# A nanobody against a cyanobacterial DUF4351 protein

The target was a DUF4351 domain-containing protein from Cyanophyceae.

Target sequence: MREDIMKESVIYQDIKSQGKAEGKAEGKQEGEANLIKILLNSRFGQIEPDLTEIINQLSVEQLESLGTLLLNFESESDLRDWLTQQD

Starting nanobody, numbered sequentially like the target: EVQLVESGGGLVQTGDSLRLSCAASGSSLTIVAMAWFRQAPGKQRELVARVWSNDKTEYADFAKVRFTISRDTAKQTVYLQMSSLRPEDTAVYYCAVWLPGRRYWGQGTQVTVSS

This is the structural model for those sequences.
Amino acid sequence: MREDIMKESVIYQDIKSQGKAEGKAEGKQEGEANLIKILLNSRFGQIEPDLTEIINQLSVEQLESLGTLLLNFESESDLRDWLTQQD
Amino acid sequence: EVQLVESGGGLVQTGDSLRLSCAASGSSLTIVAMAWFRQAPGKQRELVARVWSNDKTEYADFAKVRFTISRDTAKQTVYLQMSSLRPEDTAVYYCAVWLPGRRYWGQGTQVTVSS
Repeated sequence: MREDIMKESVIYQDIKSQGKAEGKAEGKQEGEANLIKILLNSRFGQIEPDLTEIINQLSVEQLESLGTLLLNFESESDLRDWLTQQD
Repeated sequence: EVQLVESGGGLVQTGDSLRLSCAASGSSLTIVAMAWFRQAPGKQRELVARVWSNDKTEYADFAKVRFTISRDTAKQTVYLQMSSLRPEDTAVYYCAVWLPGRRYWGQGTQVTVSS
């Protein structure tokens, strides 16, 4: 096997590994956002469409924080207040 | 990344009206809320009014009757209509915009109300 072929294979595997890691992170964010929306619908009924879009944009860290707090929320308004405190 | 351009401030007399504008740069922003704050000399910055992405509004007690916040979603712009201005409304007015995970401030626009 020639040395240039081996280098190309290593570069290919590195690119593939990076793409797999990115796909796993995106899947985790999507799954957590979907779970949060299910929980919010269960507690407060159908959530407003603007909140759906916002939840889809939250980071995994924010989604997990929200997951620990949403049981303490009394209304959709508490969620909106919480969103303005994410700085 | 996001720039806020405030306008509409100036020197006016007691009883006058003034309309502030703040446009957020950037395309397709997912806006959580937009707001106006003010800071008078020697005082802390305080909320004047906020409009949420579902168009619900909230106002400070001093603003409930005389001020109206509104927005133009297509222009990503928030407005503050101020009526019956008083010398105590003199302050630098700051625009604030919340995106998911981030808040941006404008540089402020001076409003001065003379008696």

All structures and binding changes described here were predicted by computer, not measured in a laboratory.

## CDR1 and CDR2

Round 1 combined p.Thr30Ile in CDR1 with p.Trp52Arg in CDR2, and the pair was predicted to weaken binding. Binder Thr30 had hydrogen-bonded to target Glu53; isoleucine, lacking a hydroxyl, kept only the contacts with target Ile54 and Gln57. Binder Trp52 had lain against target Arg80 and Thr84. Arginine instead formed a salt bridge with target Asp81 and hydrogen bonds to Thr84 and the Arg80 backbone. These polar links may not have repaid the loss of a broad aromatic face, but neither edit could be blamed alone.

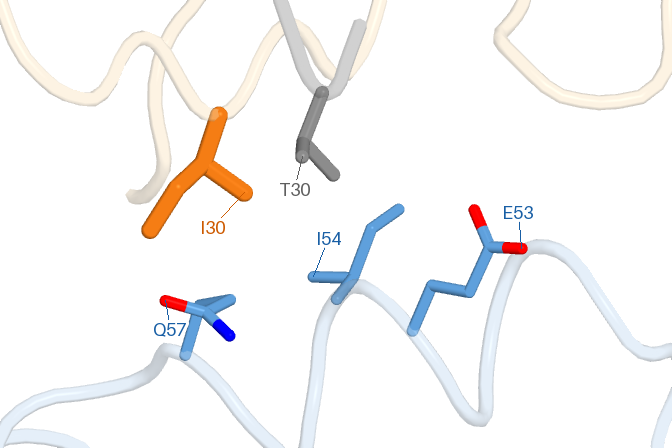
The p.Thr30Ile edit beside target Glu53, Ile54 and Gln57, with the old side chain in gray, the new one in orange and target residues in blue. These views use one predicted model apiece and draw its polar contacts as dashes; only those that persist from model to model count as bonds in the text.

In round 2, p.Asp55Ser in CDR2 was predicted to strengthen binding, and this variant became the template, the running best on which further edits were made. Neither residue made lasting contact with the target. Elsewhere, binder Pro100 gained contact with target Leu58 and a backbone hydrogen bond to Gln62, while binder Thr30 drew away from target Glu53 and binder Arg103 lost its salt bridge with target Asp87. The contacts offered no direct explanation, though shedding a negative charge may have eased the approach to an acid-rich target.

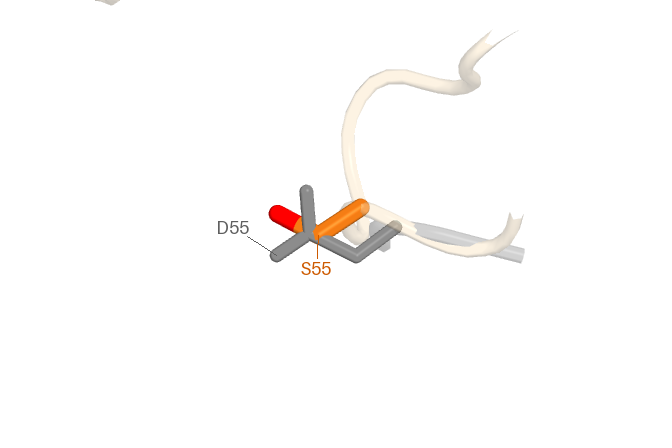
The p.Asp55Ser edit, with no target residue near enough to be drawn.

## The CDR3 tip and residues 29 to 32

Round 3 paired p.Pro100Leu with p.Gly101Val in CDR3, and computed binding went down sharply. In the template, Pro100 had met target Leu58 and Gln62, while Gly101 grazed target Gln62, Leu83, Gln86 and Asp87. The variant could not be placed reliably on the target. Proline restricts the backbone and glycine permits unusual turns, so replacing both may have reshaped the loop.

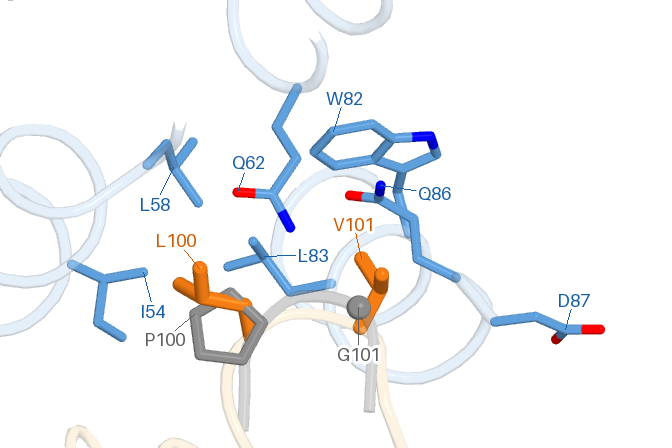
The p.Pro100Leu and p.Gly101Val edits, laid onto the earlier design's pose, near target Leu58, Gln62, Trp82 and Leu83.

The edit in round 4, p.Ile31Arg in CDR1, was computed to be strongly unfavorable. Binder Ile31 had only brushed target Ile54, yet with arginine no dependable binding arrangement emerged. An effect this large from so marginal a contact suggested that isoleucine helped to support its own loop, a job poorly suited to a long, charged side chain.

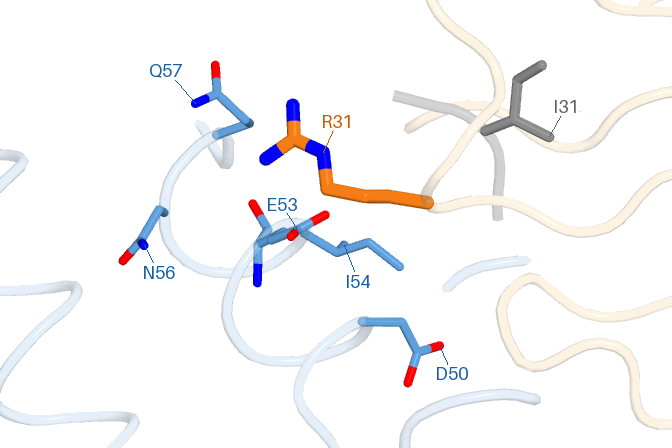
The p.Ile31Arg edit, laid onto the earlier design's pose, near target Asp50, Glu53, Ile54 and Gln57.

Round 5 introduced p.Leu29Ser and p.Thr30Asn together, leaving computed binding essentially unchanged. Binder Leu29 had made no lasting contact, whereas serine hydrogen-bonded to target Gln57. Binder Asn30 kept threonine's contact with target Ile54 but lost the one with Gln57, and binder Pro100 reached target Leu83. The gains and losses may have offset one another, and the template was retained.

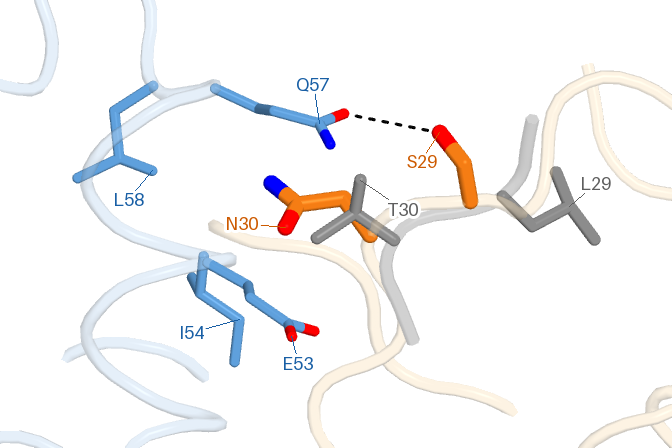
The p.Leu29Ser and p.Thr30Asn edits near target Glu53, Ile54, Gln57 and Leu58.

With p.Ile31Leu in round 6, computed binding went down. Leucine skimmed target Ile54 just as isoleucine had, so the contacts did not account for the loss. The two residues are equal in size and similar in hydrophobicity, but isoleucine branches next to the backbone. As with arginine, the cost may have lain in the shape of CDR1.

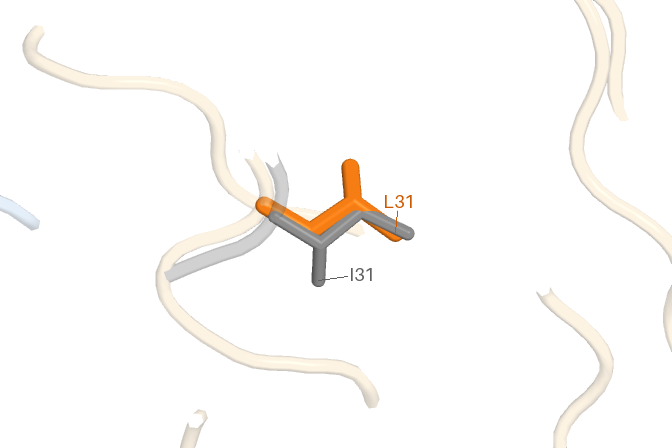
The p.Ile31Leu edit, with no target residue within drawing range.

Round 7 tested p.Gly101Glu, which was predicted to weaken binding greatly. Glycine's faint contacts with target Gln62, Leu83, Gln86 and Asp87 gave way to a complex too uncertain to interpret. A carboxylate here would have faced both the nonpolar Leu83 and the like charge of Asp87, a plausible reason for the mismatch.

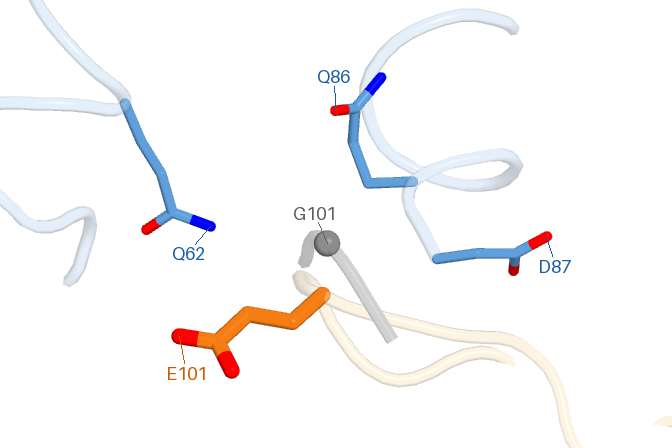
The p.Gly101Glu edit near target Gln62, Gln86 and Asp87.

In round 8, p.Val32Leu in CDR1 was computed to be unfavorable. Binder Val32 had rested against target Leu83, and leucine reached target Ile54 as well. Its neighbors rearranged, however: binder Pro100 moved from target Leu58 to Ile54 and Gln57, binder Thr30 traded its packing against Gln57 for a hydrogen bond, and binder Asn54 lost contact with target Arg80. The added bulk seemed to disturb an already snug fit.

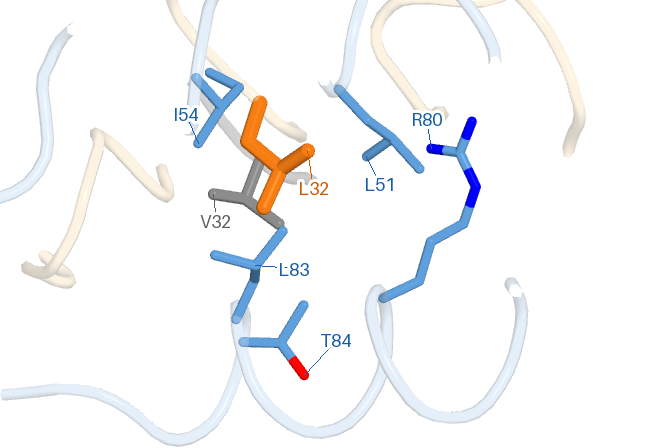
The p.Val32Leu edit among target Leu51, Ile54, Arg80, Leu83 and Thr84.

## The sites facing target Asp50 and Leu83

Round 9 made the CDR2 edit p.Ser53Thr, and it was predicted to weaken binding. Like serine, binder Thr53 lay against target Asp50 and hydrogen-bonded to it. With the contacts unchanged, the cause was not evident, although the extra methyl group may have crowded the site or strained the CDR2 turn.

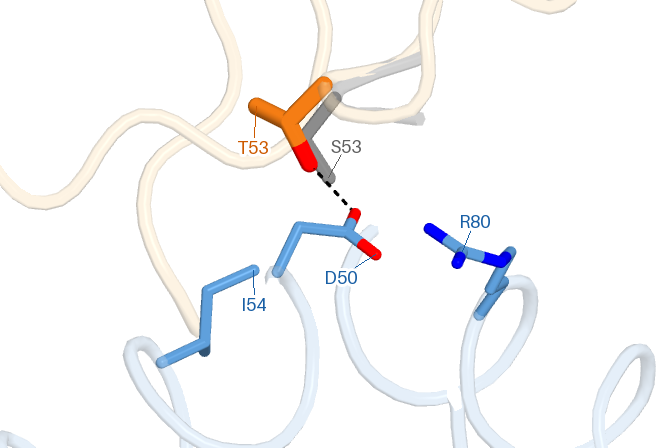
The p.Ser53Thr edit near target Asp50, Ile54 and Arg80.

For p.Gly101Phe, in round 10, computed binding went up. Where glycine had scarcely reached the target, phenylalanine settled against Gln62, Trp82 and Leu83, and its backbone hydrogen-bonded to that of Leu83. Binder Pro100 gave up its hydrogen bond to target Gln62. The ring apparently covered a largely hydrophobic patch that glycine had left open and that glutamate was ill suited to fill. This variant became the template.

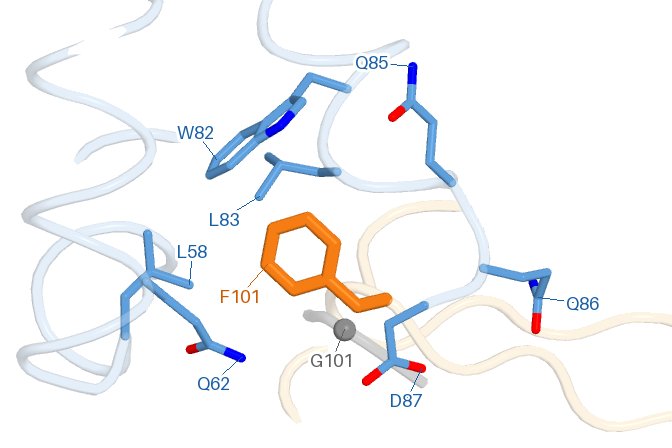
The p.Gly101Phe edit among target Leu58, Gln62, Trp82, Leu83 and Gln85.

Round 11 combined p.Thr30Val with p.Asn54Tyr and was computed to be highly unfavorable. Binder Thr30 had touched target Ile54 and Gln57. Binder Asn54 had lain against target Glu48 and Arg80, hydrogen-bonding to Glu48 through its side chain and to Asp50 through its backbone. The variant had no trustworthy placement. A bulky ring could have disrupted that compact polar network, but the loss of the threonine hydroxyl might also have contributed.

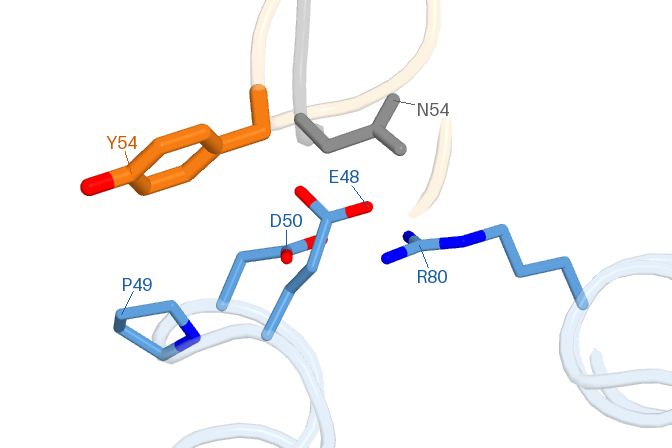
The p.Asn54Tyr edit, laid onto the earlier design's pose, near target Glu48, Pro49, Asp50 and Arg80.

Computed binding went down in round 12 with p.Val32Ile. Isoleucine preserved valine's contact with target Leu83 and added one with target Ile54. It also preserved valine's branching next to the backbone, which pointed to size as the likelier difficulty. Touching more of the target did not by itself make for a better predicted fit.

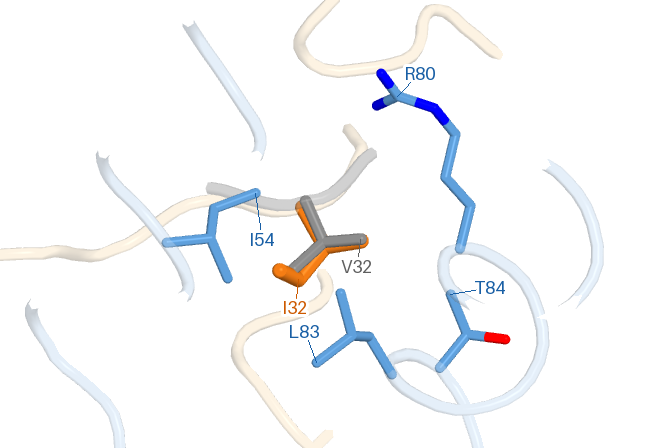
The p.Val32Ile edit among target Ile54, Arg80, Leu83 and Thr84.

Round 13 tried p.Leu29Ser alone, which was computed to be about neutral. Serine came only fleetingly near target Gln57, while neighboring binder Thr30 exchanged its packing against Gln57 for side-chain and backbone hydrogen bonds to it. Position 29 appeared to be a tolerant edge of the interface. The template kept its leucine.

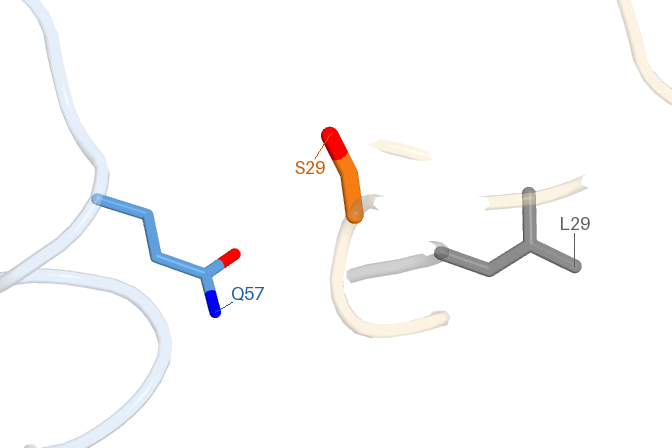
The p.Leu29Ser edit beside target Gln57.

In round 14, p.Val32Leu, now on the template carrying Phe101, was again predicted to weaken binding. Leucine added target Thr84 to valine's contact with Leu83, and binder Arg103 gained a backbone hydrogen bond to target Gln86. However, binder Thr30 lost its contact with target Gln57, and binder Pro100 its contact with Leu58. The same two contacts had been lost in round 8, consistent with a larger residue nudging the adjacent loops out of place.

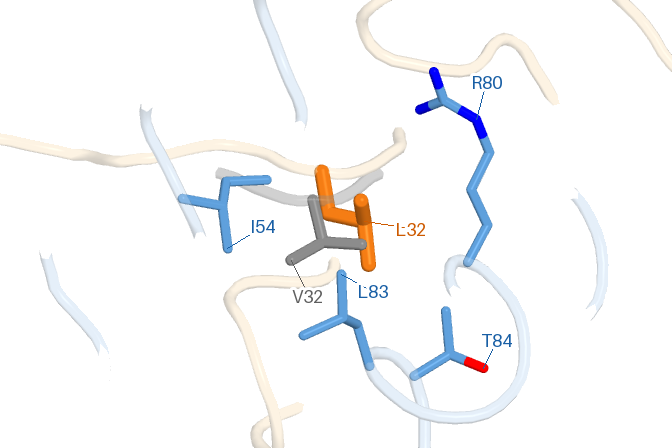
The p.Val32Leu edit near target Ile54, Arg80, Leu83 and Thr84.

Round 15 joined p.Leu29Ser to p.Ser53Gly; the combination was predicted to strengthen binding and became the template. Binder Ser29 again only grazed target Gln57. Glycine gave up Ser53's hydrogen bond to target Asp50 and made just light contact with Asp50 and Arg80. Binder Thr30 shifted from target Gln57 to Glu53, forming a hydrogen bond there, while binder Asn54 lost its backbone bond to Asp50 and binder Pro100 eased away from target Leu58.

Because p.Leu29Ser alone had been neutral on the same template, the gain probably came from glycine. With threonine computed to be less favorable than serine, and glycine apparently more so, room or backbone freedom seemed to matter more at position 53 than a hydrogen bond.

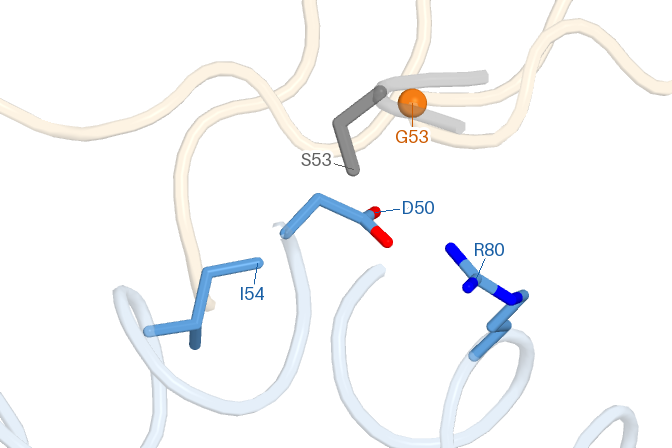
The p.Ser53Gly edit near target Asp50, Ile54 and Arg80.

## The ring-bearing residues of CDR3 and CDR2

Round 16 tested p.Pro100Leu by itself, and computed binding went down steeply. Proline had been only lightly in touch with target Ile54, Leu58 and Leu83, whereas leucine pressed against Gln57 and Leu58. Hydrogen bonds also appeared from the backbone of binder Asn54 to target Asp50 and from binder Trp98 to the backbone of target Thr84. These gains did not explain the drop. Proline's value probably lay in holding CDR3 in shape, which would also fit round 3.

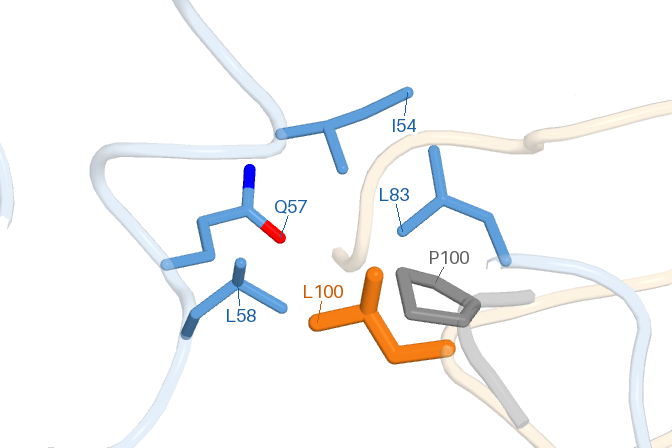
The p.Pro100Leu edit among target Ile54, Gln57, Leu58 and Leu83.

In round 17, p.Phe101Tyr was predicted to weaken binding markedly. Tyrosine lost phenylalanine's contacts with target Trp82 and Leu83, including the backbone hydrogen bond, and merely skimmed Gln62, Gln86 and Asp87. New contacts of binder Val32, Trp98 and Pro100 with target Ile54, Thr84 and Gln57, respectively, did not compensate. Burying a hydroxyl without a partner is costly, and the patch may have had neither a partner nor space for one.

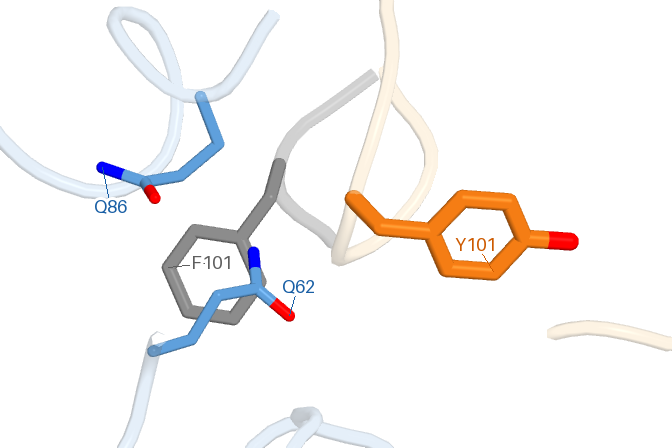
The p.Phe101Tyr edit near target Gln62 and Gln86, with the old binder laid onto the new pose.

Round 18 brought p.Phe101Leu, which was computed to be unfavorable, though less so than tyrosine. Leucine retained the contacts with target Trp82 and Leu83 and the backbone hydrogen bond, while exchanging Gln62 for Gln85. Binder Asn54 and Trp98 gained the same hydrogen bonds as in round 16, and binder Pro100 met target Leu58. A nonpolar side chain could thus stay in the site, but the larger, flat ring seemed to fill it better.

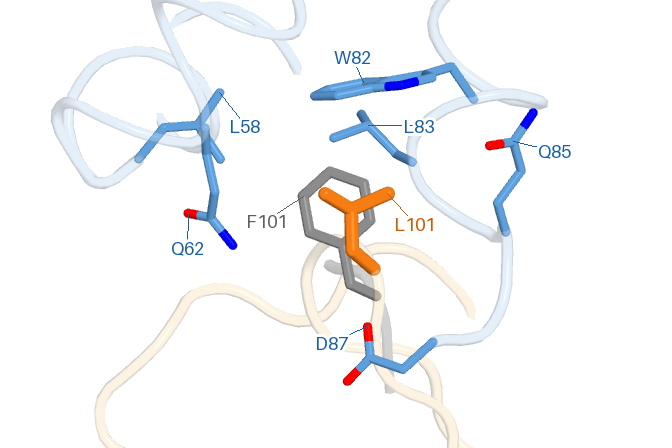
The p.Phe101Leu edit among target Leu58, Gln62, Trp82, Leu83 and Gln85.

With p.Trp52Asn in round 19, computed binding went down sharply. Tryptophan had covered target Arg80 and Thr84, whereas asparagine hardly reached Arg80. Nearby, binder Asn54 lost its hydrogen bond to target Glu48, and a new contact between binder Arg103 and target Gln86 did not make up the difference. The indole probably offered a broad surface for the arginine side chain and steadied the rest of CDR2, a reading compatible with round 1.

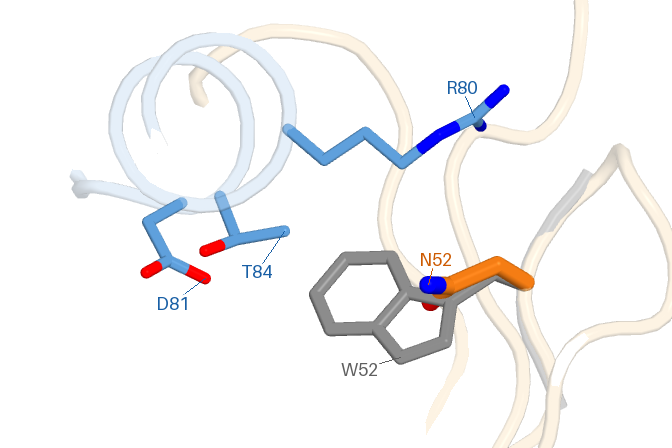
The p.Trp52Asn edit near target Arg80, Asp81 and Thr84.

## The assembled interface

The best design was the template from round 15, carrying p.Leu29Ser, p.Ser53Gly, p.Asp55Ser and p.Gly101Phe. It was predicted to bind far more strongly than the starting nanobody, and its interface was modelled with confidence.

Final sequence: EVQLVESGGGLVQTGDSLRLSCAASGSSSTIVAMAWFRQAPGKQRELVARVWGNSKTEYADFAKVRFTISRDTAKQTVYLQMSSLRPEDTAVYYCAVWLPFRRYWGQGTQVTVSS

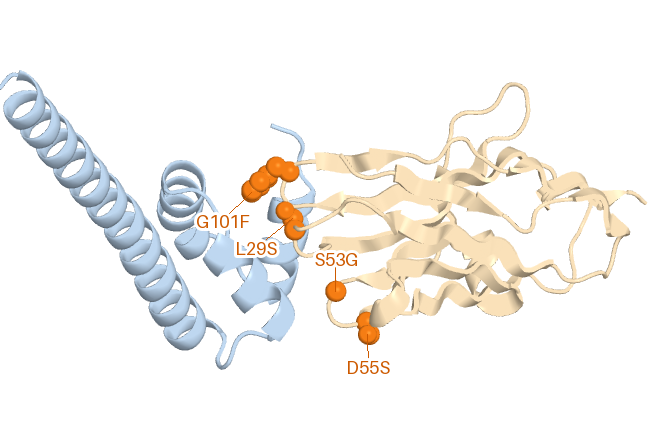
The final complex, with the target in pale blue, the binder in pale orange and the side chains that differ from the start as orange spheres.

The predictions favored a binder that gripped the target's helical surface with two aromatic residues: Phe101 against target Gln62, Trp82 and Leu83, with a backbone hydrogen bond to Leu83, and Trp52 across target Arg80 and Thr84. Binder Val32 supplied a small hydrophobic contact with Leu83, and binder Trp98, which was never varied, lay against Thr84. Compact polar residues completed the site, with binder Thr30 hydrogen-bonded to target Glu53 and binder Asn54 to target Glu48, although neither was edited in isolation.

Around these contacts, the predictions favored keeping Ile31 and Pro100, probably for loop shape, along with glycine at binder position 53 and an uncharged serine at 55. Position 29 accepted either leucine or serine. They disfavored extra bulk at 32 or 53, a charged or hydroxyl-bearing side chain at 101, and a small polar residue in place of Trp52. Added contacts often accompanied weaker computed binding, so the target appeared to reward side chains that matched the space available and left the loops undisturbed.